The binding site on this bacterial ribosomal protein eL8/eL30/eS12/Gadd45 domain-containing protein poses a mixed chemical problem. A strand edge offers backbone hydrogen bonds, a neighboring helix presents both aliphatic and acidic side chains, and an acidic loop and the C-terminal tail lie alongside. A binder must cover the nonpolar surface without leaving buried polar groups unpaired.

Target sequence: MMGNQRISALRILGLAKRAGAVAAGTGSVRRAIQEGEALLILMAEDASSVQMNKIRNTNDDESIPRVTLGDRATLGSALGMAELSAVAVTRSSFADRLVEELLGSQGGCSTNALEA

Starting nanobody (VHH): EVQLVESGGGVVQPGGSLRLSCAASGFLFSKYSMSWVRQAPGKGPEWVSSILKTGSLALYADSVKGRFTISRDNSKNTLYLQMNSLRPEDTALYYCARDRLSIDGGHLEVNVKHSSQGTLVTVSS

All structures and binding effects here are predictions, as none of these binders has been made or assayed. Numbering is sequential along each chain and follows no antibody scheme. Each trial alters the baseline, the best design up to that point.

### Trial 1: G105P

G105P is computed to be strongly favorable. In the binder's CDR3, Gly105 has no persistent target contact, whereas proline rests against target Leu102. That leucine also gains packing from binder Ile103 and a backbone hydrogen bond with binder Gly106. The ring probably supplies nonpolar surface while restraining the loop in a suitable shape. This variant becomes the baseline.

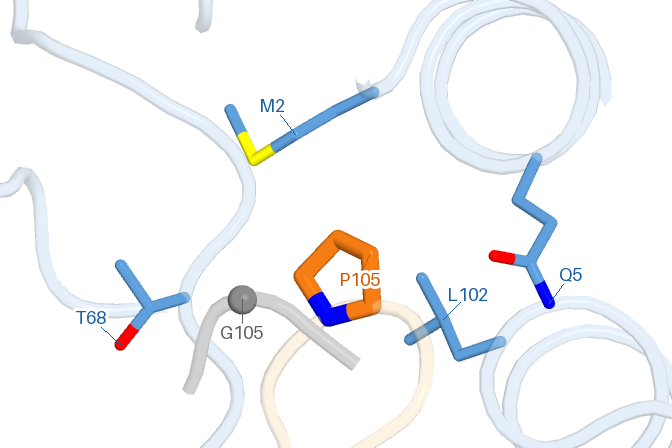
G105P is shown near target Thr68 and Leu102, with the old residue gray, the new one orange and target residues blue. Dashes in these pictures mark polar contacts in a single prediction; the text follows the consensus of the predictions, so the two can differ.

### Trial 2: S102Y+D104T

S102Y+D104T is expected to enhance affinity. Binder Ser102 only grazes target Arg66, while tyrosine lies against both Arg66 and Glu62 and hydrogen-bonds to the latter. Thr104 gives up the aspartate's hydrogen bond to target Thr68, and binder Arg98 gains a salt bridge to target Asp61. Neither change is tested alone, so the credit cannot be divided. Both are carried forward.

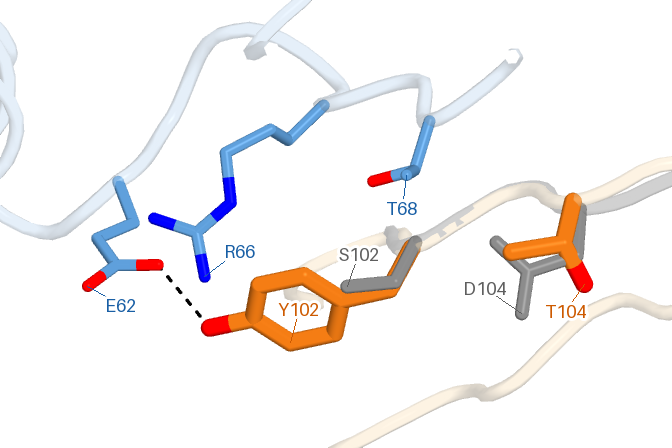
S102Y+D104T is shown with target Glu62, Arg66 and Thr68.

### Trial 3: I103E+L108K

I103E+L108K is expected to reduce affinity sharply. In the baseline, binder Ile103 sits among target Val67, Val99, Leu102 and Leu103, and binder Leu108 meets target Leu103 and Cys109. The variant cannot be placed reliably, plausibly because burying charges on this nonpolar surface is costly. The baseline stands.

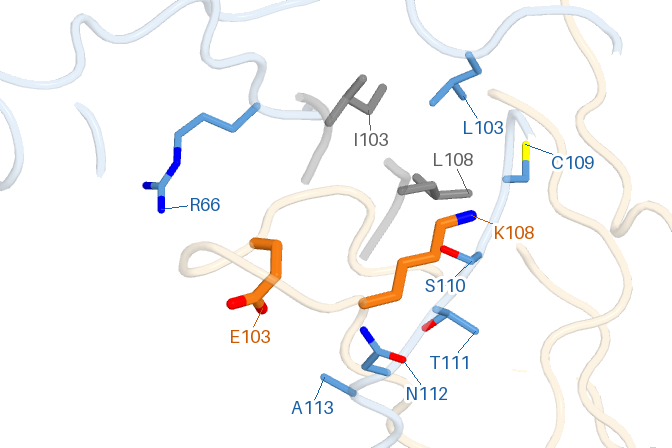
I103E+L108K is overlaid on the earlier design's pose, near target Arg66, Leu103 and Cys109.

### Trial 4: R98I+Y102F

R98I+Y102F is computed to be roughly neutral and is not kept. Ile98, at the base of CDR3, loses the salt bridge to target Asp61. Phe102 stays against target Arg66 but no longer engages Glu62. These polar contacts appear dispensable, perhaps because water competes for them.

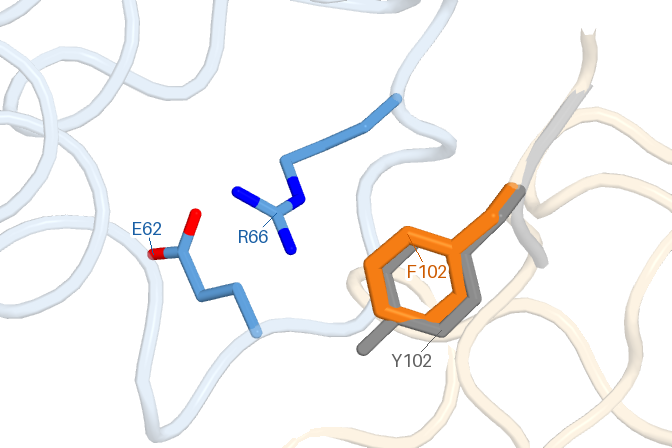
Y102F is shown beside target Glu62 and Arg66.

### Trial 5: L52S+L57G

The CDR2 pair L52S+L57G is computed to be highly unfavorable and is discarded. Binder Leu57 covers Asp96, Val99 and Glu100 on the target helix, packing that glycine cannot supply, while position 52 makes only marginal contact as either residue. The binder shifts, and its Leu59 leaves target Leu103. Lost helix coverage is a likely cause, although Leu52 may also support the loop.

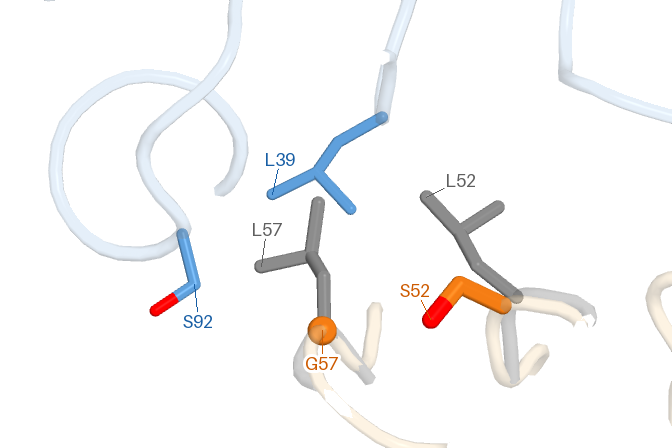
L52S+L57G is shown near target Leu39 and Ser92, with the old binder superposed on the new pose.

### Trial 6: I103E+G106Y

A large reduction in affinity is expected from I103E+G106Y, so the baseline remains. No dependable bound arrangement emerges. Glutamate again replaces the isoleucine in the hydrophobic patch, and tyrosine replaces a glycine whose backbone bonds to target Leu102. The charge is a reasonable suspect, but added bulk may contribute.

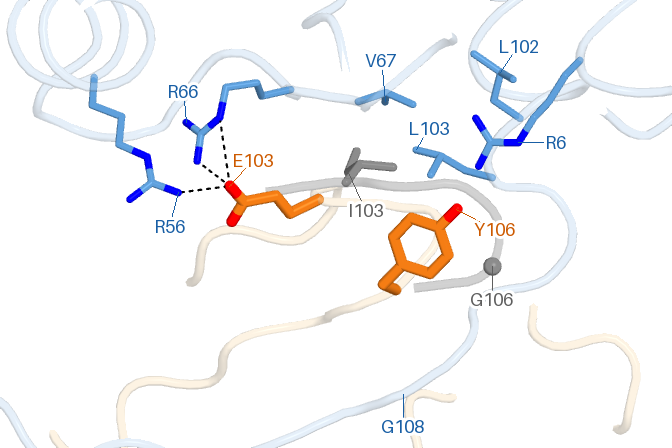
I103E+G106Y is shown with target Val67, Leu102 and Leu103.

### Trial 7: N111F

N111F is expected to leave affinity about the same. Late in CDR3, Asn111 brushes Ala113 and Glu115 of the target tail, whereas phenylalanine leans on target Leu114. Binder Val110 meanwhile loses contact with target Thr111, so gains and losses may cancel. The change is not adopted.

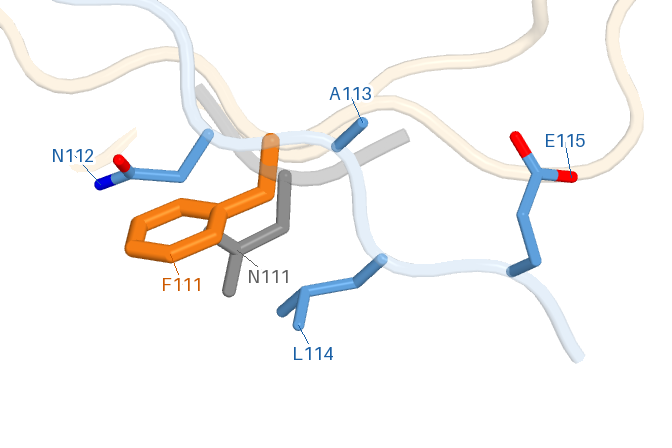
N111F is shown along the target segment from Asn112 to Glu115.

### Trial 8: S56R+N111R

The computed effect of S56R+N111R is negligible, and neither change is retained. In CDR2, Arg56 trades the serine's hydrogen bond to target Asp96 for one to Ser92. Arg111 finds no steady partner where asparagine had only glancing ones. Both charges can probably remain solvated.

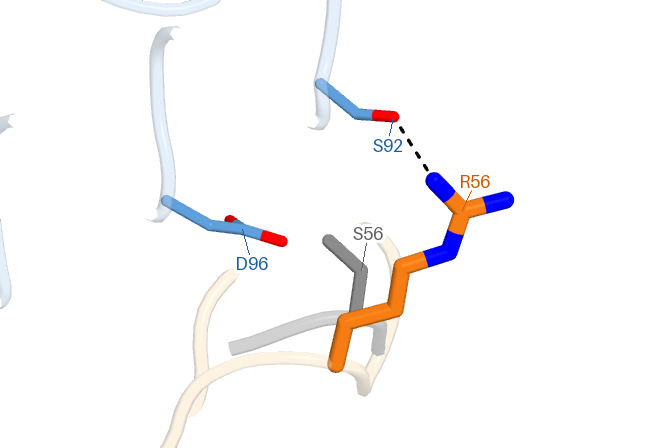
S56R is shown with target Ser92 and Asp96.

### Trial 9: Y32R

Y32R, in CDR1, is computed to be essentially neutral. Arginine preserves the tyrosine's contact with target Ser63 and adds a salt bridge to Asp61. The costs of desolvating and ordering a long side chain may offset that attraction. The baseline keeps Tyr32.

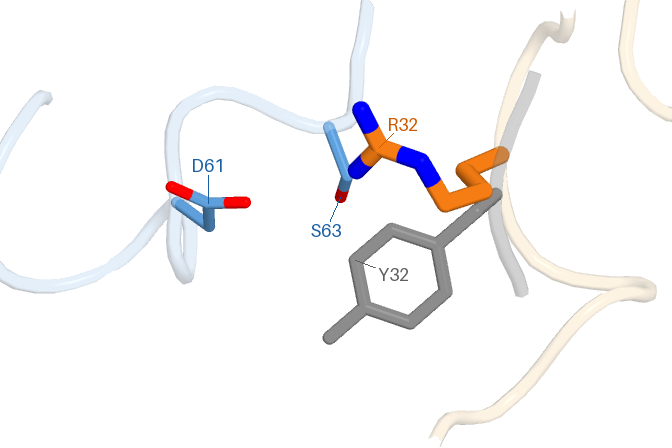
Y32R is shown beside target Asp61 and Ser63.

### Trial 10: K31Q+P105Y

K31Q+P105Y is expected to reduce affinity and is set aside. Binder position 31 hardly reaches target Ser63 in either form. Tyr105 keeps the proline's contacts with target Arg6, Leu69 and Leu102 and adds Met2 and Gln5. However, binder Arg98, Arg100 and Tyr102 lose polar bonds to target Asp61 and Glu62. Proline's control of loop shape may be worth more than the extra surface.

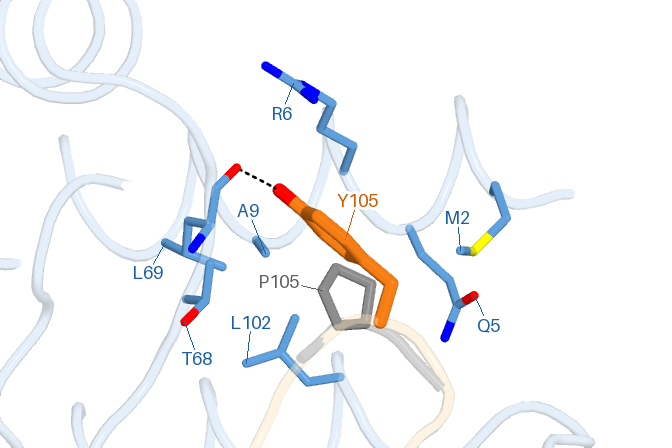
P105Y is shown among target Met2, Gln5, Arg6, Leu69 and Leu102.

### Trial 11: S56H

With S56H, no appreciable shift in affinity is expected, and serine stays. Histidine forfeits the hydrogen bond to target Asp96 and merely skims that residue and Ser92. Together with trial 8, this suggests that the bond contributes little.

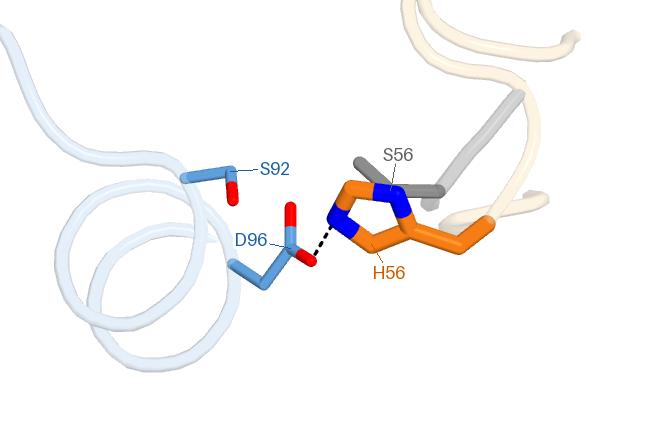
S56H is shown near target Ser92 and Asp96.

### Trial 12: S33Y+V112I

S33Y+V112I is computed to be strongly unfavorable and is rejected. In CDR1, Tyr33 presses against target Ser63 and Pro65, where serine made little contact. Ile112 exchanges the valine's packing against target Leu114 for Thr111 and Ala113 and adds backbone hydrogen bonds to the tail. Although binder Arg100 and Val110 lose interactions, the contacts do not explain so large a penalty.

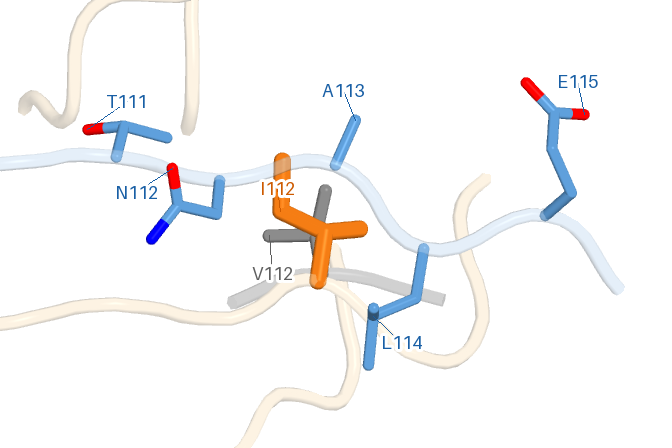
V112I is shown along the target segment from Thr111 to Glu115.

### Trial 13: I103S+L108I

I103S+L108I is expected to reduce affinity greatly, leaving the baseline in place. The complex is too uncertain for contacts to be assigned. Serine removes most of the bulk that meets target Val67 and the helix, and isoleucine moves the branch point of the side chain facing target Leu103 and Cys109. No charge is introduced, so size and shape probably matter here too.

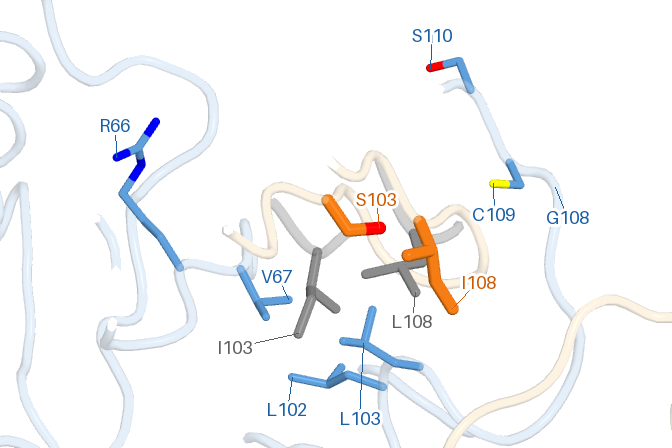
I103S+L108I is shown with target Val67, Leu102, Leu103 and Cys109.

### Trial 14: Y102N+G106L

Y102N+G106L is computed to be unfavorable and is dropped. Asn102 loses the tyrosine's contacts with target Glu62 and scarcely meets Arg66. Leu106 retains the backbone bond to target Leu102 and adds contacts with Gln5 and Gly108, while binder Arg100 comes near the like-charged target Arg66. Since phenylalanine is tolerated in trial 4, losing the ring may matter, though so may losing glycine's conformational freedom.

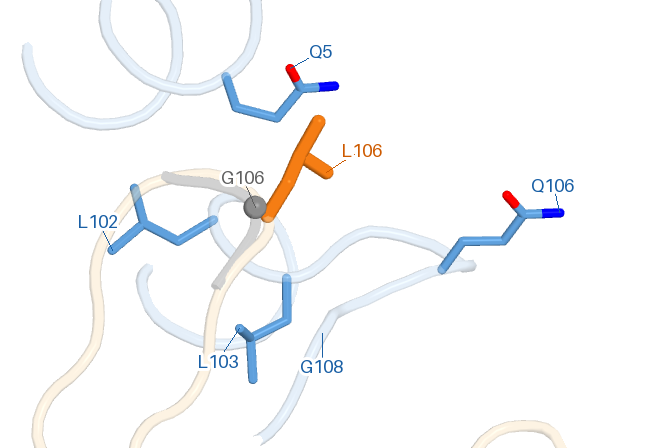
G106L is shown near target Gln5, Leu102 and Gly108.

### Trial 15: V110N

Reduced affinity is expected for V110N, so valine is kept. Binder Val110 rests on target Thr111, whereas asparagine hydrogen-bonds to it and makes backbone bonds with target Ser110 and Asn112. Elsewhere, CDR3 loses contacts with target Asp61 and Leu69. The new bonds apparently do not repay amide desolvation and the lost interactions.

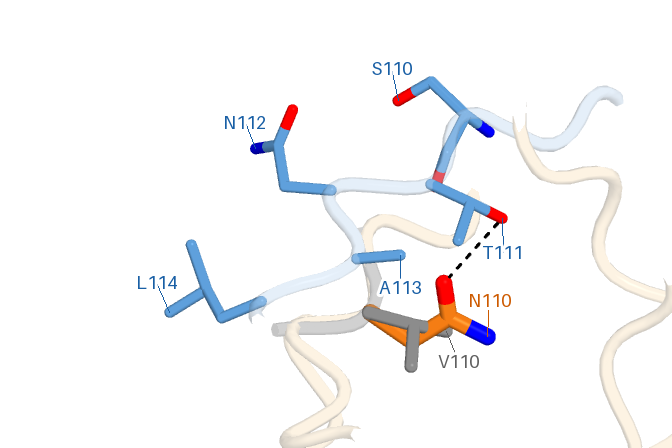
V110N is shown with target Ser110, Thr111 and Asn112.

### Trial 16: S33D+I103F

S33D+I103F is computed to be severely unfavorable and is not carried forward. No trustworthy binding geometry results. Phenylalanine is nonpolar but may be too large for the space that binder Ile103 fills. Aspartate replaces a serine that lightly touches target Ser63 and could be repelled by the acidic loop. Either change might be responsible.

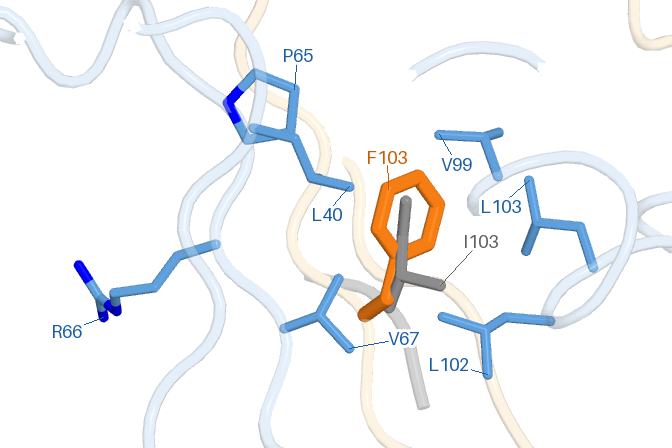
I103F is shown among target Val67, Val99, Leu102 and Leu103.

### The resulting design and its interface

The best design overall is that of trial 2, carrying S102Y+D104T+G105P. Its interface is modelled with confidence, and its predicted binding is far better than that of the starting nanobody.

Final sequence: EVQLVESGGGVVQPGGSLRLSCAASGFLFSKYSMSWVRQAPGKGPEWVSSILKTGSLALYADSVKGRFTISRDNSKNTLYLQMNSLRPEDTALYYCARDRLYITPGHLEVNVKHSSQGTLVTVSS

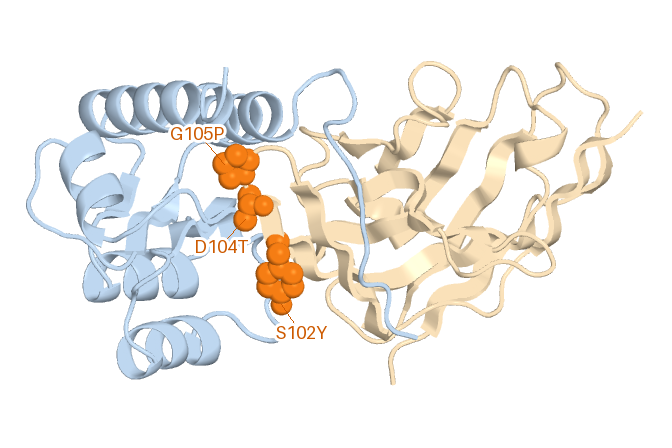
The final complex is shown with the target pale blue, the binder pale orange and the side chains of S102Y+D104T+G105P as orange spheres.

The predictions favor a CDR3 that pairs with the target strand while covering the adjacent hydrophobic patch. Binder Leu101 and Ile103 supply backbone bonds to the strand at target Arg66 and Thr68. Aliphatic side chains at binder Ile103 and Leu108, joined by Leu57 of CDR2, cover the helix, although the evidence for each comes from paired changes. Proline at binder position 105 has the clearest individual support. An aromatic ring at 102, glycine at 106 and valine at 110 also appear preferable.

The predictions disfavor variants that charge or reshape the hydrophobic core, strip the CDR2 leucines or make binder position 110 polar. Both variants replacing binder Ser33 also fare poorly, though neither isolates it. Binder positions 32, 56, 98 and 111 tolerate the replacements tried, but new contacts at the periphery bring no computed benefit. Above all, the predictions favor well-fitted nonpolar side chains on a loop shaped to follow the target strand.